# Designing a minibinder against a Bradyrhizobium IclR protein

The target is an IclR helix-turn-helix domain-containing protein from Bradyrhizobium.

Target sequence: MPQQPPKLYYIARLWIELSQQLERTMIPSTRARPSARSGLVQVGTAVFIGTVEDRPMTATNVADYIGIPRSTVIRHLRTLRRDGRVQEIGGALYRTSSRQLERMLRQDHRTAVKLVRSTSERLSRS

Starting binder: SDPLKETIRDALELLEELIERRKESGDDEEVRILRNSYRALERALEKLEENEDDDEVDAQAIVKLAFALHVIFRNYFV

The predicted pose of the binder on its target:
Amino acid sequence: MPQQPPKLYYIARLWIELSQQLERTMIPSTRARPSARSGLVQVGTAVFIGTVEDRPMTATNVADYIGIPRSTVIRHLRTLRRDGRVQEIGGALYRTSSRQLERMLRQDHRTAVKLVRSTSERLSRS
Amino acid sequence: SDPLKETIRDALELLEELIERRKESGDDEEVRILRNSYRALERALEKLEENEDDDEVDAQAIVKLAFALHVIFRNYFV
């Protein structure tokens, strides 16, 4: 009998597809070179996590959180702020903008929930 | 959100395993990054258990899961 793909295969598919969905939400497809898009998504995601936990982050906090250089984080924060995805608040803290929070709630989670549901079923069978 | 909770529990289990491996190899920076992801996911699971069928809670959990999956795979390919 052919062997079922390992759990890691299904998790890898989930990661790629969720990352693509987040990328579509956080980065307009025409603004960033492909090589920069992963860093922009990572920085945007870290800022989002801080925002929803009511612990907004400095550039240093983000750099420490995701493990990339602070200078790279600052560059990505400028891009995300220019595009209306994050906003700077007092004390050099960053939060996800209210507009971006609304986009993420409205646009992405139905498809992502469906994807997680199908992946969870495959994991249970492996 | 039952499938979402199950996926998060699986990811938490993988993160625990990776944290142990990186502690044994002395990679303190990666341990910190893995723990950041673990804590964010753990809090997401708590909120999902407290707030059944809440779209905002689901959406927040999915973003935290995506980050956790990124960190997990980075550890398998380095």

All structures and binding effects here are computed rather than measured, and may be mistaken.

## Helix 2 and its neighbours

Would I33L hurt how this binder sticks to the target? No, it is predicted to have no real effect. In binder helix 2, Ile33 rests against the target's Ile66 and Gly67, and the similarly sized leucine does the same. Two polar contacts appear on binder helix 1 without evident benefit. The starting design remains the template, the best design so far, on which each mutant is built.

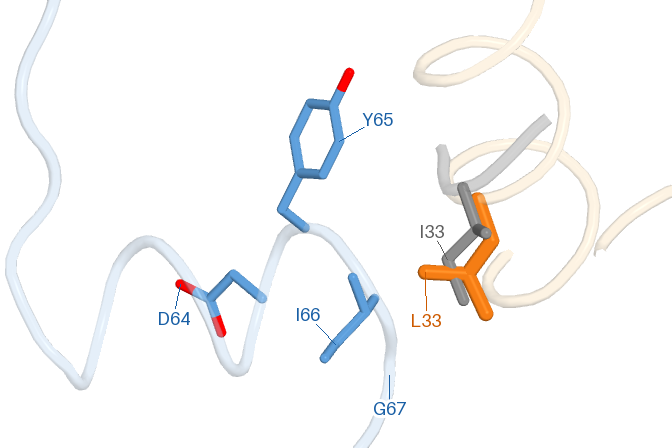
I33L, with the old side chain gray, the new one orange, and target Asp64, Tyr65, Ile66 and Gly67 blue. Throughout, dashed lines are the polar contacts of just the one model drawn; the discussion ignores those that don't recur across predictions.

Is binding preserved in the I62W mutant? Yes, predicted binding is essentially preserved. In binder helix 3, Ile62 touches target Ala112 and Val113. Tryptophan gives up Val113, reaches target Leu18, Gln21, Leu22 and Thr25, and hydrogen-bonds to His109. The binder's Ala59 and Val63 each lose a contact, perhaps offsetting the larger ring's gains. The template stays.

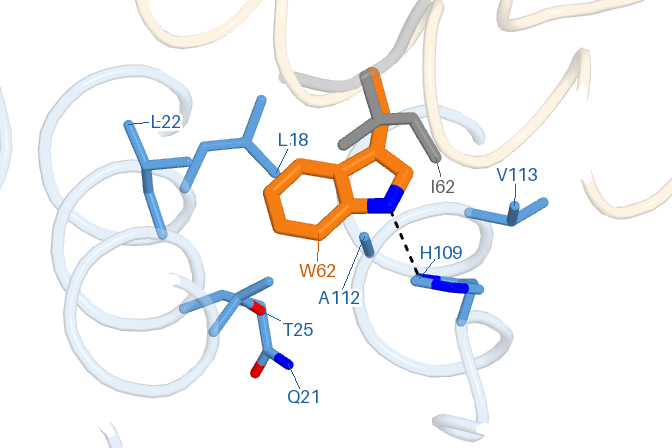
I62W among target Leu18, Gln21, Leu22, Thr25, His109, Ala112 and Val113.

Does T7V/R43I push affinity up or down? Up, in the prediction, and this mutant becomes the template. In binder helix 1, valine replaces threonine's hydroxyl with a methyl group, keeping target Val116 and adding Ser120. In helix 2, Ile43 gives up arginine's salt bridge to target Glu53 but also removes a positive charge near target Arg55. Better packing or less repulsion could explain the gain; neither substitution is tested alone.

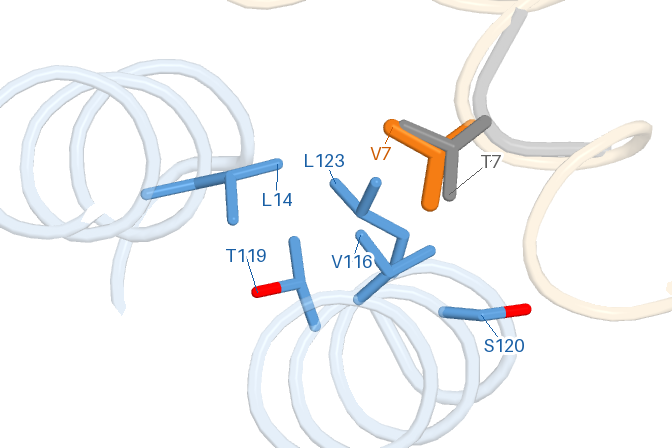
T7V near target Leu14, Val116, Thr119, Ser120 and Leu123.

## The inner face of helix 3

If we make V63A, do we lose affinity? Yes, predicted affinity falls sharply. The binder's Val63 nestles against target Leu22, Phe48 and Met104, whereas the mutant cannot be placed reliably on the target. Alanine probably leaves this hydrophobic patch underfilled, and the template keeps valine.

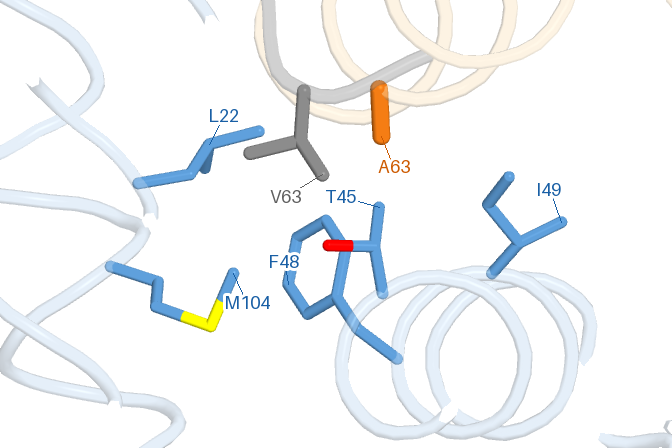
V63A beside target Leu22, Thr45, Phe48, Ile49 and Met104.

Would V63A/F73A weaken the binder's hold? Yes, it is predicted to hurt, and both substitutions are discarded. Ala63 touches target Phe48 and Ile49 but loses Leu22 and Met104. Farther along helix 3, Phe73 covers target Leu8, Ile11, Ala12 and Trp15, while Ala73 reaches only Trp15. The contacts do not explain why the pair fares less badly than V63A alone.

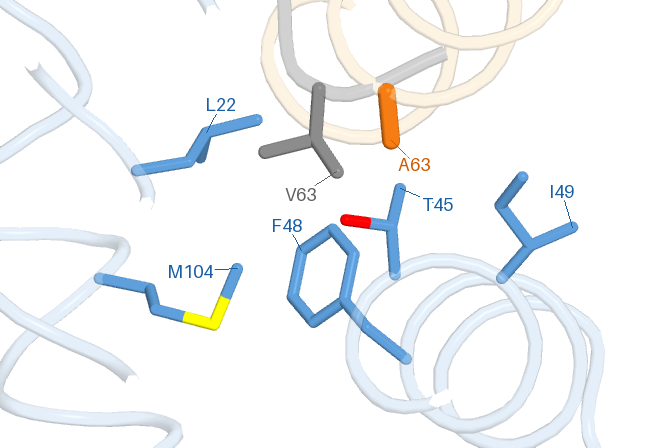
V63A in the double mutant, with target Leu22, Phe48, Ile49 and Met104.

## Polar contacts on helices 1 and 3

Does binding survive E6H? It is predicted to survive and improve, so His6 joins the template. The binder's Glu6 hydrogen-bonds to target Ser120. Histidine keeps that bond and also lies against Ser120 and Ser124, suggesting that a polar ring suits these small residues by supplying packing surface as well.

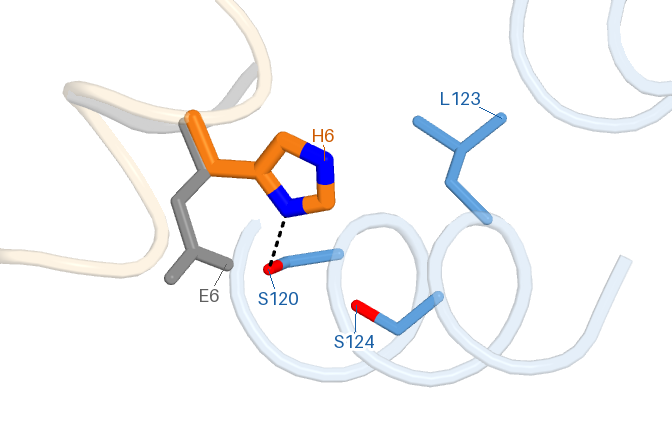
E6H alongside target Ser120, Leu123 and Ser124.

Which way does H70N move affinity? Neither way, the prediction suggests. His70 in binder helix 3 leans on target Gln42, while the smaller asparagine only grazes Gln42 and Trp15. Elsewhere, binder Asp10 and Glu13 gain salt bridges to target Lys7, which may compensate. The template retains histidine.

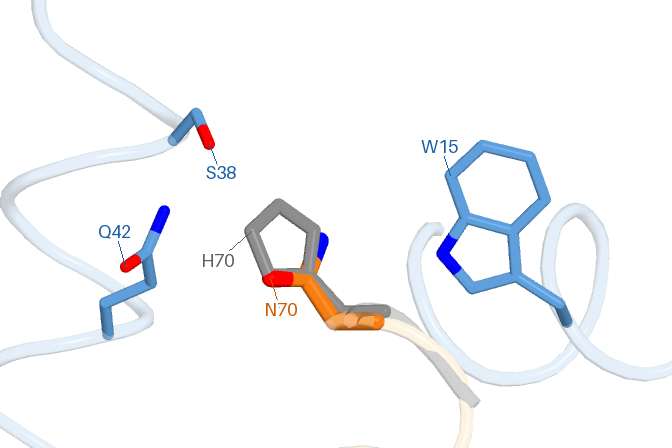
H70N near target Trp15, Ser38 and Gln42.

## Nonpolar packing along helices 1 and 3

Does V7A/D58E/A59L/V63Q cost affinity? Yes, the computed loss is large, with no dependable bound arrangement, and the template stands. Binder Val7 normally meets target Val116, Thr119 and Ser120, while binder Asp58 and Ala59 lie by target His109 and Leu105 respectively. Putting polar glutamine into Val63's hydrophobic site is a plausible culprit, but any of the four substitutions could contribute.

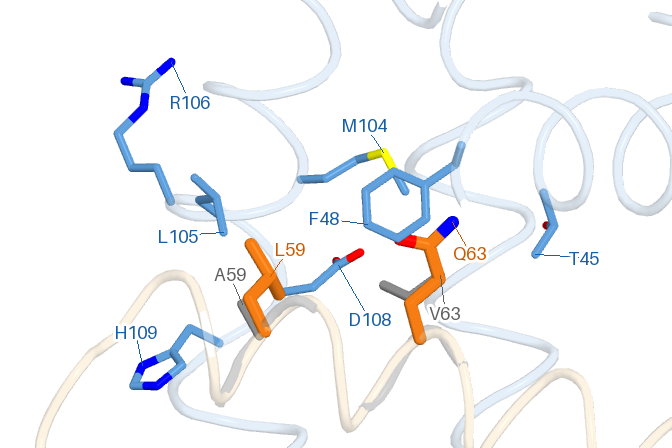
V63Q and A59L, laid onto the earlier design's pose, near target Phe48, Met104, Leu105 and His109.

Would F67L hurt binding? No, it is actually predicted to help, and Leu67 enters the template. Midway along binder helix 3, Phe67 contacts target Thr45, Ile49, Tyr65 and Ile66. Leucine keeps Thr45 and Ile66, drops the others and picks up Gln42. A smaller, more flexible hydrophobic side chain may sit more comfortably here.

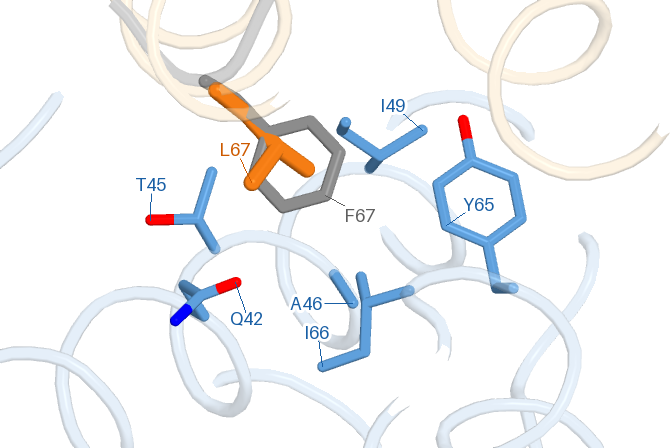
F67L among target Gln42, Thr45, Ile49, Tyr65 and Ile66.

Is binding maintained with L69I? No, it is predicted to be greatly reduced, so leucine stays. Leu69 in binder helix 3 fits against target Ile11, Leu14 and Trp15, but the mutant yields no trustworthy complex. The two side chains have the same size, which points to shape as the difficulty.

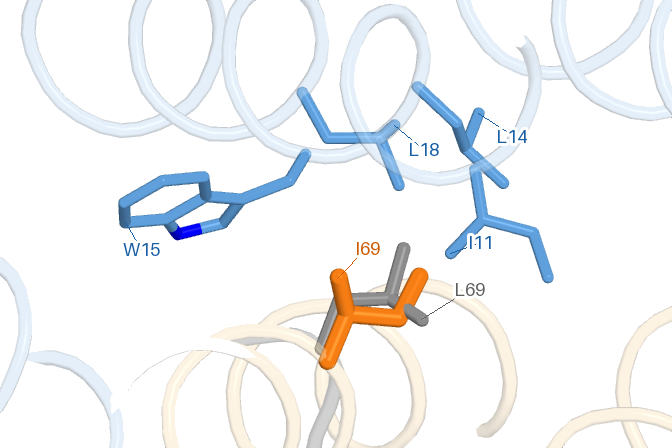
L69I beside target Ile11, Leu14, Trp15 and Leu18.

Should we expect L4F to raise or lower affinity? Lower it, by a wide predicted margin. Near the start of binder helix 1, Leu4 touches target Val116, and phenylalanine adds Val113. However, binder His6 loses its hydrogen bond to target Ser120, and binder Val7 leaves target Thr119. The bulky ring may nudge the helix out of place, and it is not kept.

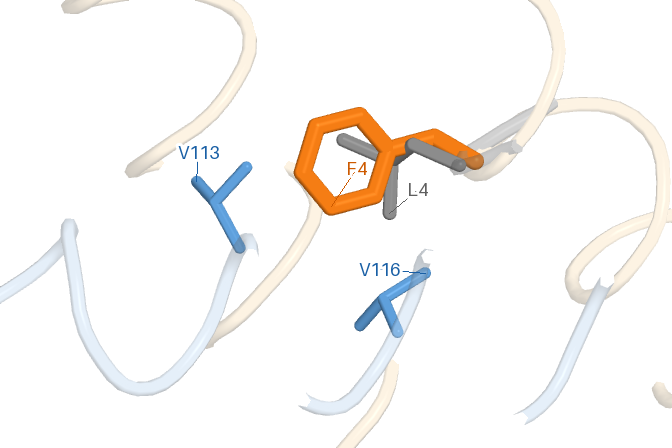
L4F next to target Val113 and Val116.

## Around the target's Trp15

If we make H70Y, does affinity suffer? Yes, modelled affinity drops steeply, and His70 remains. Tyrosine preserves histidine's hydrogen bond and packing with target Gln42 and adds Trp15, while binder Leu65 loses target Leu18. Since the smaller asparagine is tolerated, tyrosine may be too long, though the contacts hardly explain so large a loss.

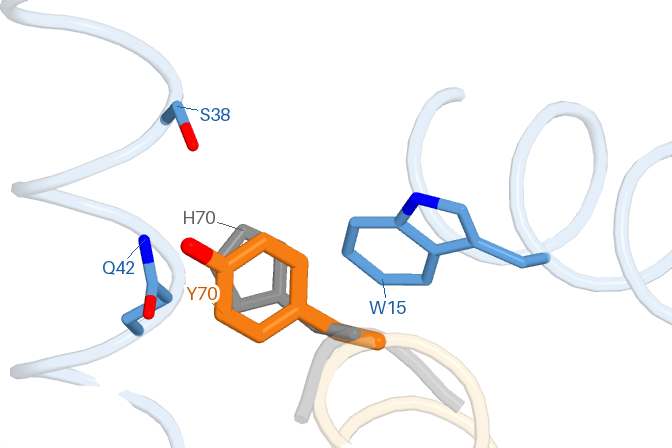
H70Y with target Trp15, Ser38 and Gln42.

Would R39Q/L65I/A66T/L69A harm binding? Yes, severely in the prediction, which finds no convincing placement. Binder Arg39 has no steady target partner, but Leu65, Ala66 and Leu69 together cover target Ile11, Leu14, Trp15, Leu18 and Leu22. Reshaping, adding polarity and removing bulk all at once probably spoils this nonpolar face, though blame cannot be divided. The template is unchanged.

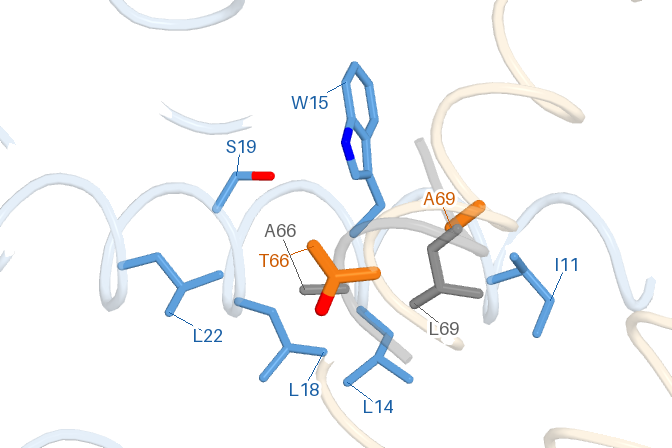
A66T and L69A facing target Ile11, Leu14, Trp15, Leu18 and Leu22.

Is binding preserved with F73A alone? No, predicted binding is reduced, and Phe73 stays. Alanine again keeps only target Trp15, abandoning Leu8, Ile11 and Ala12. Binder His70 and Phe77 pick up contacts nearby, but these apparently cannot replace the ring's broad hydrophobic cover.

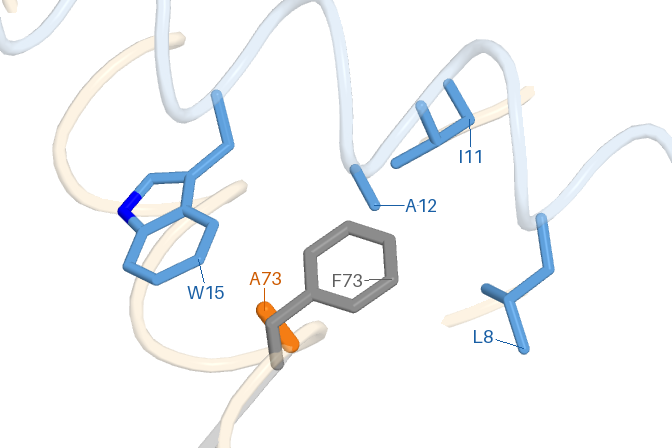
F73A opposite target Leu8, Ile11, Ala12 and Trp15.

Does L4F/K64I/L65F/F73W send affinity up or down? Far down, by prediction, with no reliable binding mode, so nothing carries forward. L4F is already unfavorable alone, and K64I removes the charge that pairs with target Glu53. The larger side chains at binder positions 65 and 73 may also crowd the target helix bearing Trp15 and Leu18, but their separate effects are unknown.

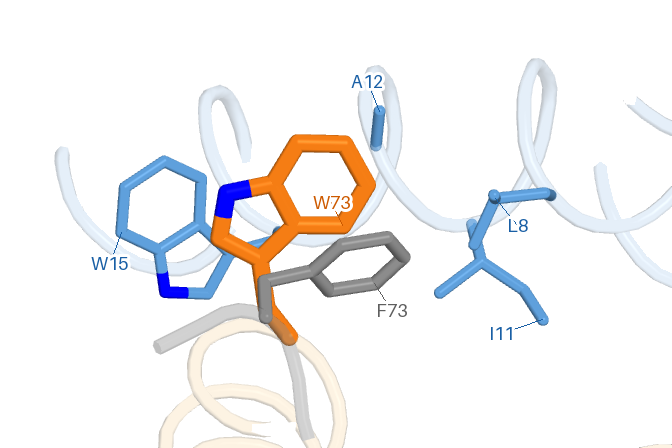
F73W near target Leu8, Ile11, Ala12 and Trp15.

## Both ends of helix 3 and the flanking helices

Do we give up affinity with Q60V? No, we are predicted to gain it, and Val60 joins the template. Early in binder helix 3, both side chains touch target Val52, and nonpolar valine is plausibly the better match. The surroundings also shift: binder Glu56 gains target Val52 and binder Ala40 gains target Tyr65, while contacts to target Met104 and Leu105 lapse.

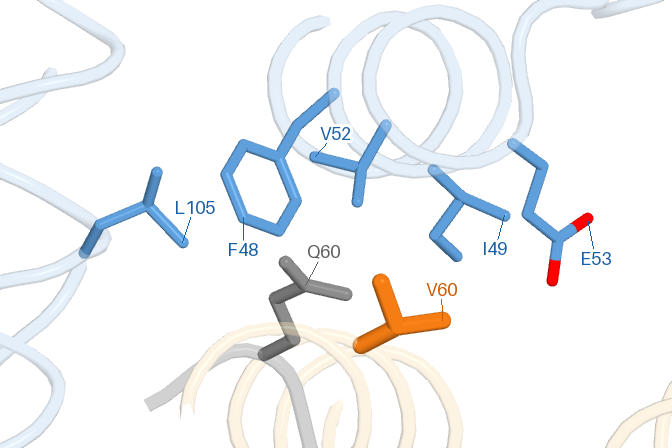
Q60V among target Phe48, Ile49, Val52, Glu53 and Leu105.

Would L69I hurt on this updated template? Yes, the predicted damage is again large, and the substitution is dropped. Isoleucine keeps leucine's contacts with target Leu14 and Trp15 and adds Ile11. Yet binder Leu14, Ile33 and Ala59, one on each helix, all lose contacts, hinting that the local fit comes at the expense of the overall seating.

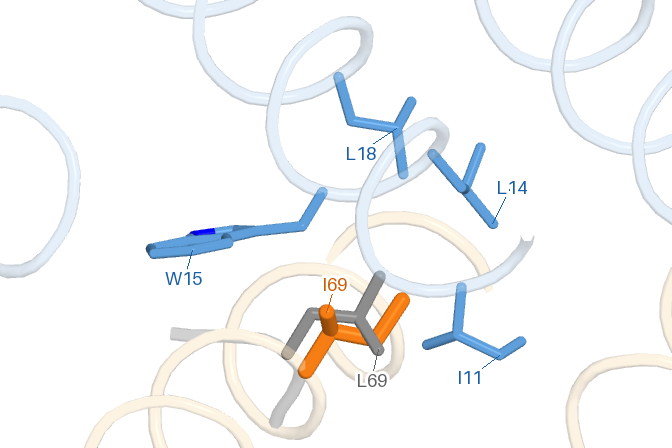
L69I against target Ile11, Leu14, Trp15 and Leu18.

Does binding hold up in I33N/S37H/I62H/L69V? It is predicted to hold and improve, making this mutant the template. In helix 2, Asn33 only brushes the target's Ile66 and Gly67, where isoleucine packs. His37, unlike serine, engages the target, resting on Tyr65 and hydrogen-bonding to its backbone, while binder Asn36 lets go of that residue.

In helix 3, His62 keeps target Ala112 and Val113 and adds His109 and Val116. Val69 keeps target Trp15 and trades Leu14 for Ile11. No substitution can take sole credit. Valine branches near the backbone just as isoleucine does, so branching alone cannot explain the L69I results; valine's smaller size or the accompanying changes may matter.

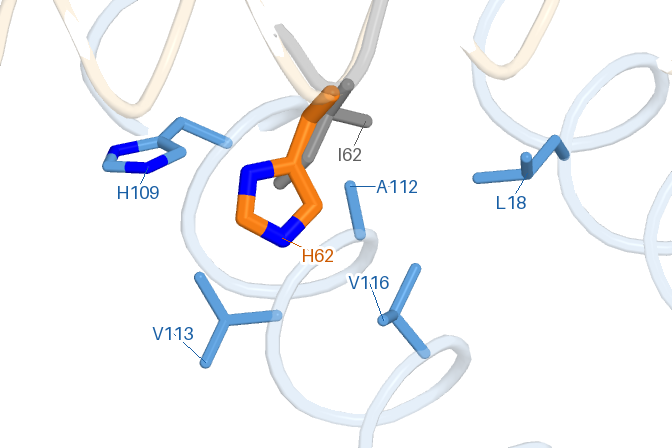
I62H with target Leu18, His109, Ala112, Val113 and Val116.

In which direction does P3N/A59V/K64V/Y76I move affinity? Steeply down in the prediction, so the template is retained. Binder Asn3 keeps target Arg117 and adds Ser120, Val59 keeps target His109 and adds Phe48, and Ile76 still meets target Leu8. Val64 retains target Ile49 but loses the salt bridge to Glu53. That lost charge pair is a reasonable suspect, although no mutant isolates it.

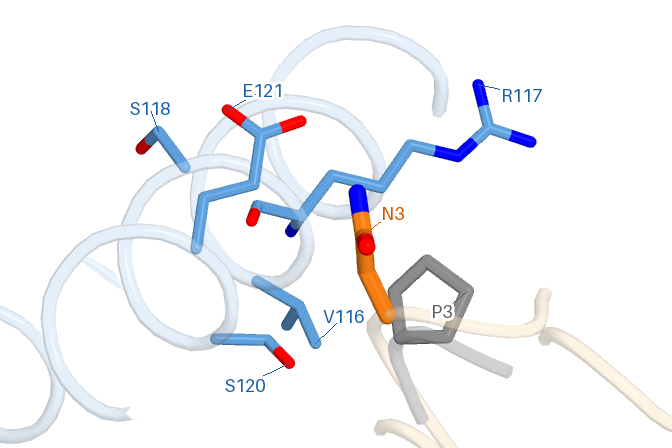
P3N near target Val116, Arg117, Ser120 and Glu121.

## What this target wants from a binder

The best design combines E6H/T7V/I33N/S37H/R43I/Q60V/I62H/F67L/L69V. Its interface is confidently modelled, and it is predicted to bind far better than the starting design.

Final binder: SDPLKHVIRDALELLEELIERRKESGDDEEVRNLRNHYRALEIALEKLEENEDDDEVDAVAHVKLALAVHVIFRNYFV

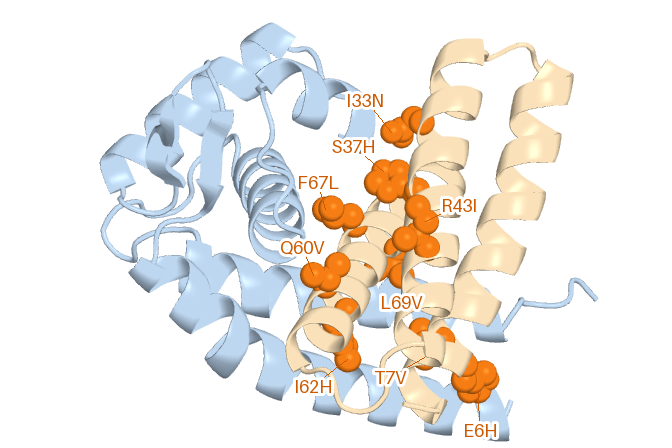
The whole final complex, with the target pale blue, the binder pale orange and side chains that differ from the start as orange spheres.

The predictions favor a closely fitted hydrophobic face on binder helix 3. Val60 meets target Val52, Val63 meets target Phe48 and Ile49, and Leu67 meets target Thr45. By target Trp15, they favor phenylalanine at binder position 73 and leucine at 69, or valine together with its accompanying substitutions. On helix 1, Leu4 and Val7 supply modest nonpolar side chains for target Val116.

Around this core, the favored design places polar partners: binder His6 for target Ser120, His37 for the backbone of target Tyr65, and Lys64 for target Glu53. Of these, only His6 is supported by a single substitution. Binder position 70 accepts histidine or asparagine near target Gln42, while position 62 tolerates quite different side chains.

The predictions argue against alanine at binder positions 63 and 73, phenylalanine at 4, tyrosine at 70, isoleucine at 69 and, less certainly, removing the charge at 64. They favor side chains that fit their own site while leaving the rest of the binder well seated, since touching more of the target does not by itself improve predicted binding.